The target was the archaeal molybdopterin-guanine dinucleotide biosynthesis adapter protein MobB.

Target sequence: MSRSPAEMKRQPLCVVGPSDSGKTTFLESLIDHLSTVGQVGTIKSIHHDIEPDTPGKDTYRHRQAGAETVVGVTPSLSFQISTNGKADTEDEADILEAIVSDLKTNGYQFILIEGFHASSYPKFILSDGGEADLTAYDVSPPVVGRTTRQEVDSEAIASAIIDGTLFQ

Starting minibinder sequence: SKKGYYVIVAMPASINEDGSVRGSMTITIKPSDEPDALDDEQVDAAIDDAFDDFMRFIRVVQAAADRAAADASDSNN

In silico complex, binder last:
Amino acid sequence: MSRSPAEMKRQPLCVVGPSDSGKTTFLESLIDHLSTVGQVGTIKSIHHDIEPDTPGKDTYRHRQAGAETVVGVTPSLSFQISTNGKADTEDEADILEAIVSDLKTNGYQFILIEGFHASSYPKFILSDGGEADLTAYDVSPPVVGRTTRQEVDSEAIASAIIDGTLFQ
Amino acid sequence: SKKGYYVIVAMPASINEDGSVRGSMTITIKPSDEPDALDDEQVDAAIDDAFDDFMRFIRVVQAAADRAAADASDSNN
């Protein structure tokens, strides 16, 4: 059986915007709408928004002691932490592409990316202010939409993701 | 010359046939010379935040699955 036209049009979606633009809340709303329709994976790059306030967790101590990989498992949840120390030849875009390819191979219909404003994937721009804020934010094309925290309609945007019309 | 990093977090999740949620998280830490790169303490804070984000993500997916199951049960009555 061939994939539907919506599945053929659908692409990973980058949600971008300044800190405090409401990206996390918007992404959670999209996840809420999408996860009963199909499998959802999210990807995030963390650069500056993190403030250390509680050093001393077990993961911190294992990493400081030189642990390369830390793995945890419960019946329904797993995690893995990897240091990519030998990958001078891999940049951030190469890592993103590999993650996206792996998710697609594993049947993830919806891939939501927080950040990566310079990637080639479609961008949805979220701002905390007027249009002037958006024009100062350097985002690589393509741009498939933009809104503000006050005006965001996550149900409408999720519907456009599901039927593929967001990516036309 | 100070070591810096950035952190990439991937969080796939799926809903099993019984309505339970299965999820995983992969955290990749890459050296970076960029001026906005994280130092060691910030990397550890990013890891802690990633675990919080992961649990919040799973709760959102589970809540959506639970609502869908409840709606289906009501329709069958």

All structures and outcomes described here were computed rather than measured, and real binding may differ.

In the first step, putting serine in place of Tyr6 was predicted to make binding no different. The tyrosine, on the binder's first strand, had rested against target His47 and Glu92, whereas serine formed a hydrogen bond to Glu92. The new polar contact may have made up for the loss of the ring. The starting design remained the parent sequence.

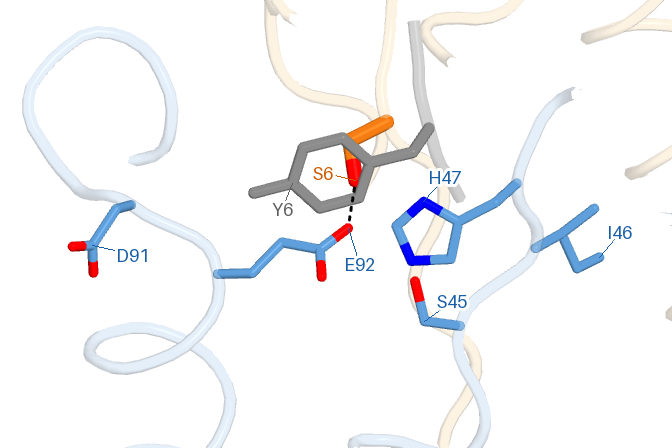
Serine (orange) in place of binder Tyr6 (gray), with target residues including His47 and Glu92 in blue. Throughout, dashed lines are the polar contacts of just the one model drawn; the text goes by what most predictions agree on, which may be fewer bonds.

Glutamine in place of Pro12 ranked above the parent sequence in predicted binding. Both residues lay against target Leu103 and Tyr108, so a change of partners did not explain the gain. A plausible cause lay in the backbone of the first strand, since proline lacks an amide hydrogen and its ring restricts the conformations a strand can take. The replacement was carried forward.

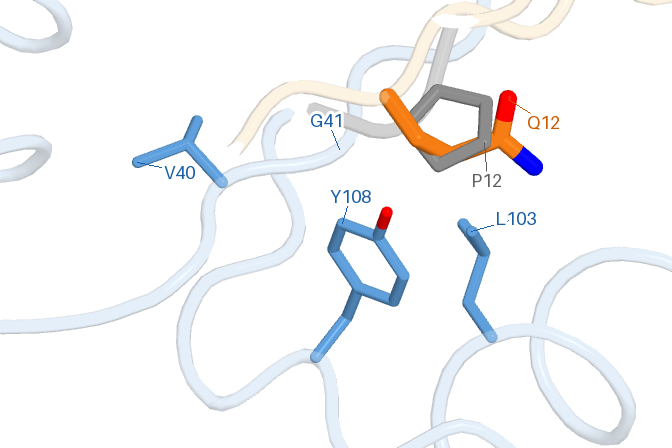
Glutamine in place of binder Pro12, with target Val40, Gly41, Leu103 and Tyr108.

The next step concerned tryptophan in place of Asp53, which hurt modelled binding. From the binder's helix, the aspartate had formed a salt bridge with target Lys44. Tryptophan still touched the lysine but could not pair with its charge, and contacts from binder Phe51 to target Ile81 and from binder Arg56 to target Glu28 also fell away. Added bulk was apparently a poor substitute for a complementary charge, and Asp53 was retained.

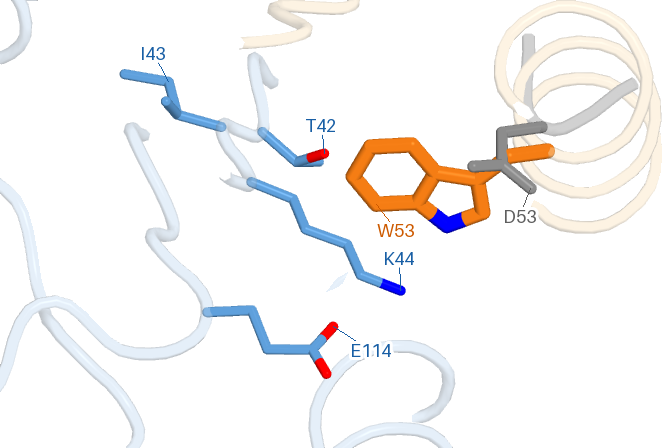
Tryptophan in place of binder Asp53, with target Thr42, Ile43, Lys44 and Glu114.

The model suggested that leucine in place of Ser24 did not affect recognition of the target. On the second strand, leucine met target Ser78 just as serine had, finding no new nonpolar partner. Several contacts shifted elsewhere, including a backbone hydrogen bond from binder Ala13 that moved from target Val40 to Tyr108, but with no net benefit. The parent sequence stood.

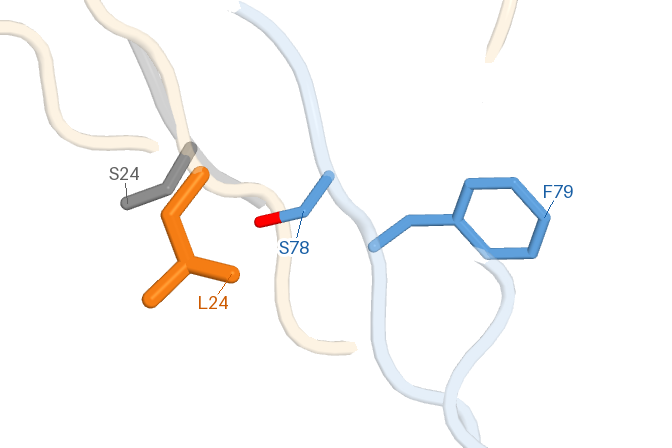
Leucine in place of binder Ser24, with target Ser78 and Phe79.

Serine in place of Thr26 left the design an equally good binder by prediction. Either side chain at this second-strand position only grazed target Gln80, which suggested that the threonine's methyl group contributed little. A contact between binder Ile8 and target Phe116 disappeared without evident cost. The replacement was not kept.

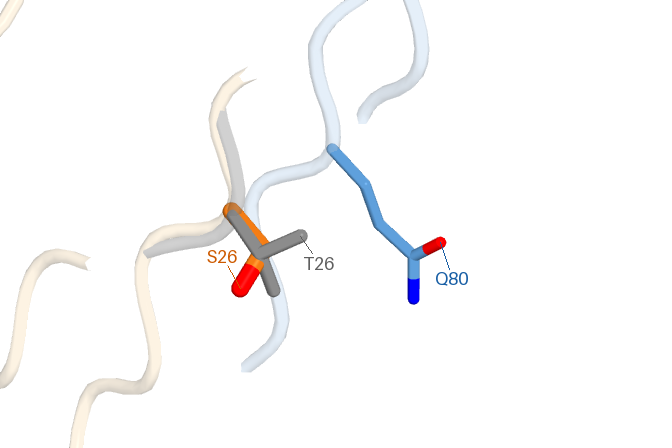
Serine in place of binder Thr26, with target Gln80.

With glutamate in place of Gly23, affinity was expected to stay about the same. Glycine had joined the second strand to target Ser76 and Ser78 through main-chain hydrogen bonds, and glutamate preserved them. Such bonds do not involve the side chain, which probably explained the tolerance. Elsewhere, binder Met55 and Ile58 lost touch with target Leu77 while binder Lys30 reached target Glu90, among other shifts. Glycine stayed.

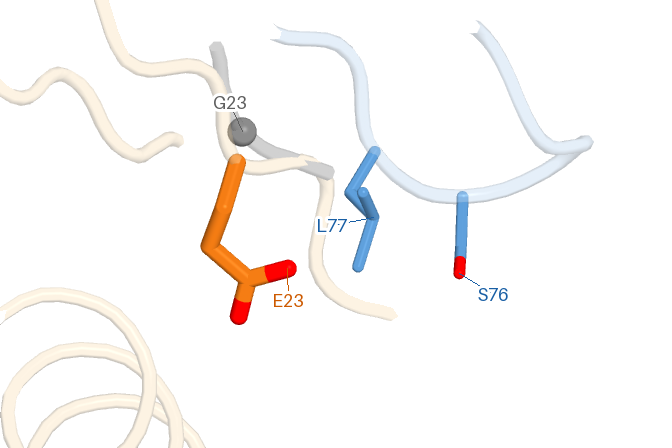
Glutamate in place of binder Gly23, with target Ser76 and Leu77.

Introducing tryptophan in place of Met55 was predicted to make binding neither tighter nor weaker. Both hydrophobic side chains leaned from the helix onto target Leu77, and the larger ring gained no further partner. Binder Asp40 and Val43 added contacts with target Arg63, while binder Phe51 parted from target Ile81. Methionine seemed sufficient to cover the leucine and was retained.

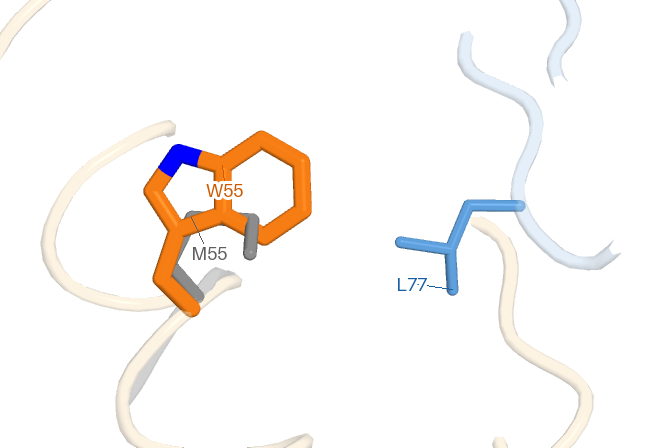
Tryptophan in place of binder Met55, with target Leu77.

Glutamate in place of Ala64 fell far below the parent sequence in computed binding. The small alanine had fitted where the binder's helix passed target Asp32. Glutamate reached target Thr36 but brought its negative charge close to that of Asp32, and binder Ile15, Ser24 and Phe51 lost contacts even as others formed. Repulsion was the likeliest cause, although this one replacement could not separate charge from size. It was discarded.

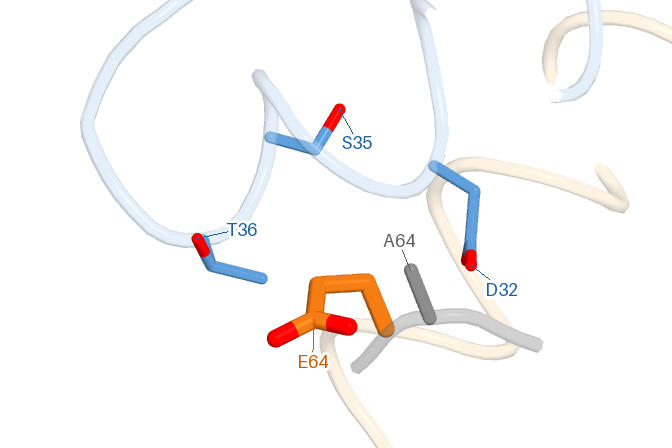
Glutamate in place of binder Ala64, with target Asp32, Ser35 and Thr36.

Next came arginine in place of Asp48, which did not appreciably change predicted binding. This helix residue had lain against target Lys57, and as arginine it formed a salt bridge with target Asp58 instead. Because the target loop offered charges of both signs side by side, the reversal may merely have exchanged one acceptable neighbour for another. The parent sequence was unchanged.

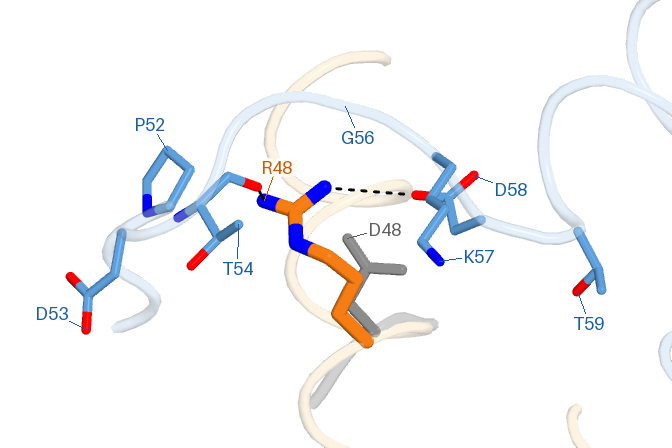
Arginine in place of binder Asp48, with the target segment from Pro52 to Thr59, including Lys57 and Asp58.

The model indicated that glycine in place of Phe57 hindered recognition of the target. The phenyl ring had extended from the helix to target Ile31 and Thr42, whereas glycine made no lasting contact. Removing the ring presumably left nonpolar surface uncovered, and glycine's flexibility may also have made the helix less stable. Phenylalanine was kept.

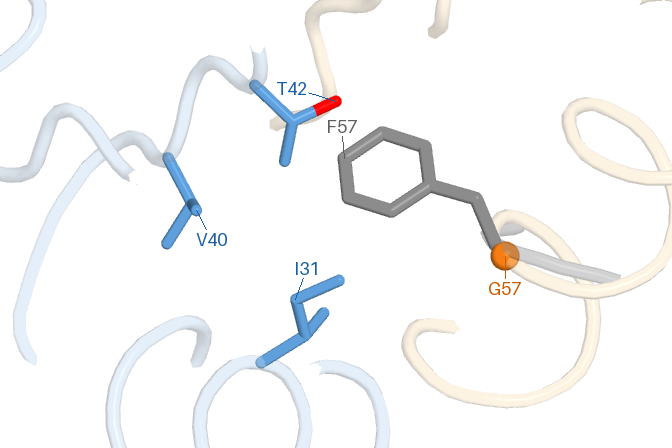
Glycine in place of binder Phe57, with target Ile31, Val40 and Thr42.

Arginine in place of Ile8 left the design a far weaker binder in the prediction. The isoleucine, on the first strand, had nestled against target Ile95 and Phe116. Arginine still touched Ile95, reached target Glu92 and hydrogen-bonded to target Ser45, but no longer met Phe116. Its new interactions probably could not repay the cost of drawing a charged group out of water into a partly hydrophobic site. The replacement was dropped.

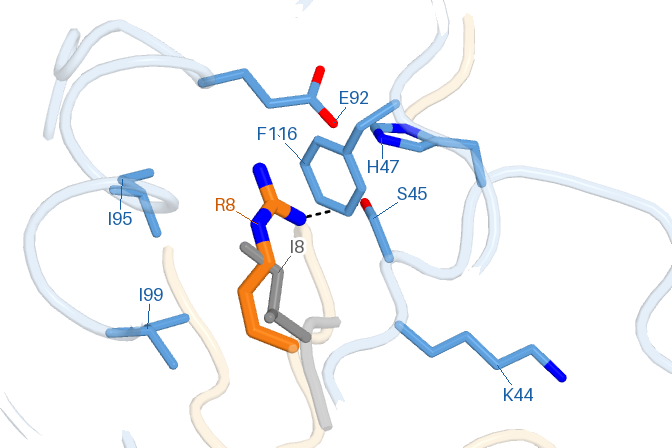
Arginine in place of binder Ile8, with target residues including Ser45, Glu92, Ile95 and Phe116.

Given tyrosine in place of Asp48, affinity was expected to hold steady. The ring settled against target Thr54 rather than Lys57, the aspartate's partner. Acidic, basic and aromatic residues had now fared alike at this helix position, suggesting that the facing loop had little preference among them. Aspartate remained.

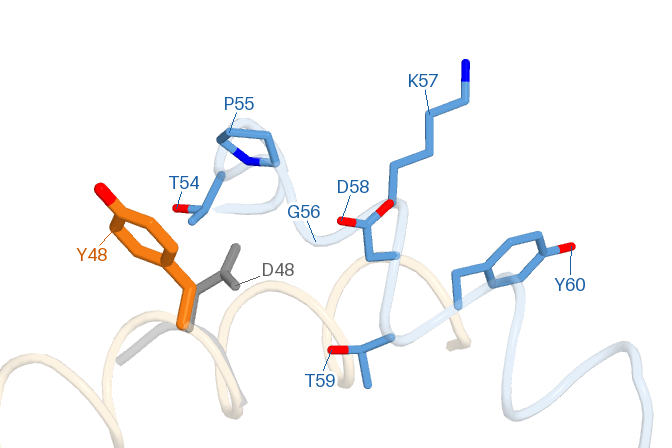
Tyrosine in place of binder Asp48, with the target segment from Thr54 to Tyr60.

Putting isoleucine in place of Val60 was predicted to make binding tighter. Both residues sat against Glu28, Ile31 and Asp32, where a target helix met the binder's own. The extra carbon may have filled that space more fully, and isoleucine also tends to suit a helix better than valine. The first strand adjusted as well: binder Ala13 switched its backbone hydrogen bond from target Val40 to Tyr108, and binder Ser14 and Ile15 lost contacts, so the effect may not have been purely local. This design became the parent sequence.

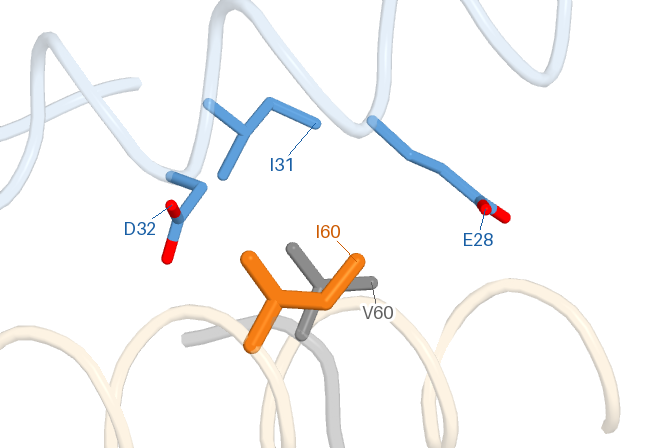
Isoleucine in place of binder Val60, with target Glu28, Ile31 and Asp32.

Alanine in place of Ser73 came out level with the parent sequence in computed binding. Neither residue, near the end of the helix, held any persistent contact with the target, which was consistent with the lack of effect. A hydrogen bond appeared elsewhere, between binder Lys30 and the backbone of target Ala87, without evident benefit. Serine was retained.

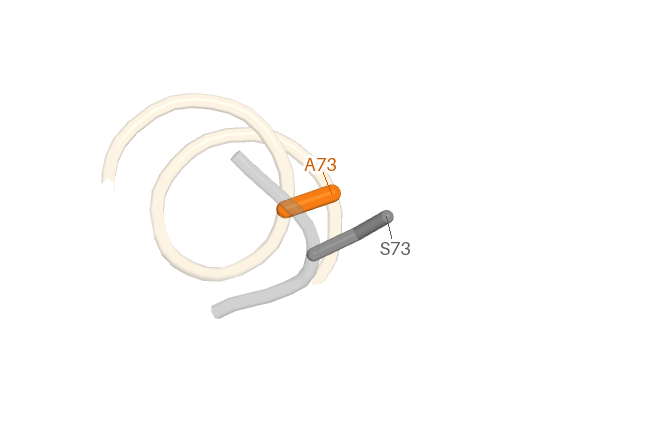
Alanine in place of binder Ser73, with no target residue near enough to be shown.

The following step examined asparagine in place of Gln12, which made little difference to modelled binding. The shorter amide kept the first strand's contacts with target Leu103 and Tyr108 and added a hydrogen bond to the tyrosine. Among other shifts, binder Ala13 returned to target Val40, and binder Phe57 lost target Thr42. The equivalence of the two amides fitted the idea that the earlier gain had come from removing proline. Glutamine stayed.

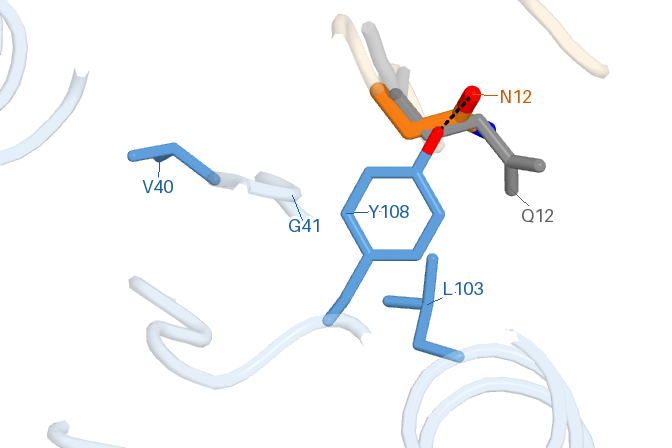
Asparagine in place of binder Gln12, with target Val40, Gly41, Leu103 and Tyr108.

The model suggested that leucine in place of Ala10 enhanced recognition of the target. From the first strand, alanine had scarcely reached target Thr42, Ile43 and Ile99, whereas leucine pressed against target Ile99 and Leu103, probably filling a hydrophobic space that the methyl group had left open. Along the strand, binder Ala13 traded target Tyr108 for backbone pairing with Val40, and binder Ser14 and Ile15 regained their contacts, although binder Val7 and Ile8 gave up some packing. The replacement was carried forward.

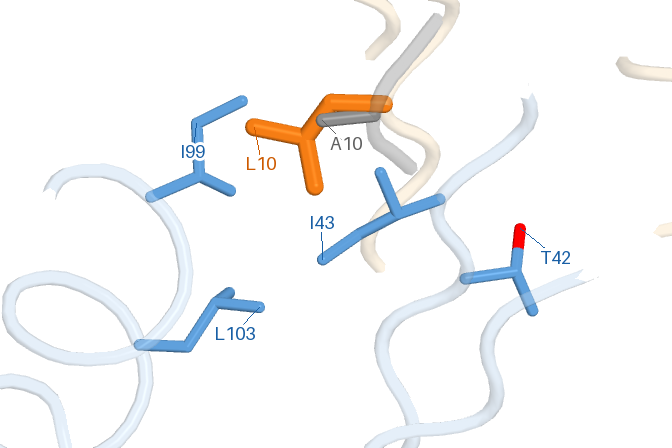
Leucine in place of binder Ala10, with target Thr42, Ile43, Ile99 and Leu103.

The best design thus combined leucine in place of Ala10, glutamine in place of Pro12 and isoleucine in place of Val60. Its predicted binding was far better than that of the starting design, and its interface was modelled with confidence.

Final sequence: SKKGYYVIVLMQASINEDGSVRGSMTITIKPSDEPDALDDEQVDAAIDDAFDDFMRFIRIVQAAADRAAADASDSNN

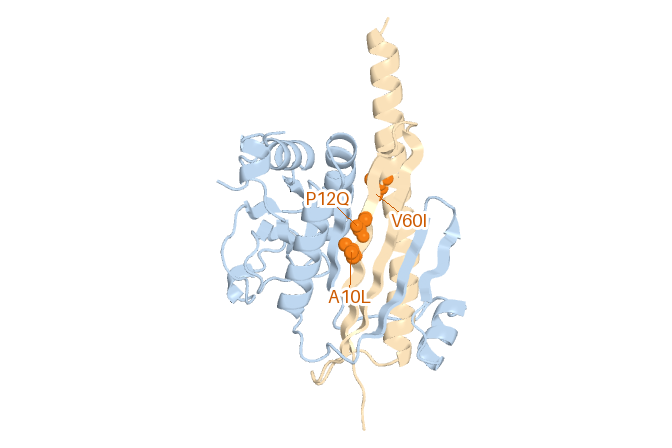
The whole final complex, with the target in pale blue, the binder in pale orange and the side chains of binder Leu10, Gln12 and Ile60 as orange spheres.

Taken together, the predictions favored a binder that paired two strands with MobB and laid a helix against it. Binder Val7, Val9, Met11 and Ala13 bonded to the target backbone between Val40 and Ile46, while binder Gly23, Met25, Ile27 and Ile29 did so between target Ser76 and Ser82. The first strand did best with sizeable aliphatic side chains at positions 8 and 10, facing target Ile95, Ile99 and Leu103, and with glutamine or asparagine at 12. On the helix, the preferred residues were phenylalanine at 57 and isoleucine at 60 against target Ile31, a small alanine at 64 beside target Asp32, and aspartate at 53, although its salt bridge to target Lys44 was not among the final contacts. Salt bridges from binder Asp40 and Asp44 to target Arg63, and from binder Arg56 and Arg67 to target Glu28 and Asp32 respectively, were present but untested.

The replacements tried at binder positions 6, 23, 24, 26, 48, 55 and 73 were tolerated without gain, even when they added a hydrogen bond or salt bridge. The predictions weighed most heavily against arginine at 8 and glutamate at 64, and also disfavored glycine at 57, tryptophan at 53 and proline at 12. They favored fuller nonpolar packing and a first strand free of proline, with charged groups kept away from hydrophobic sites and from target Asp32 if negative.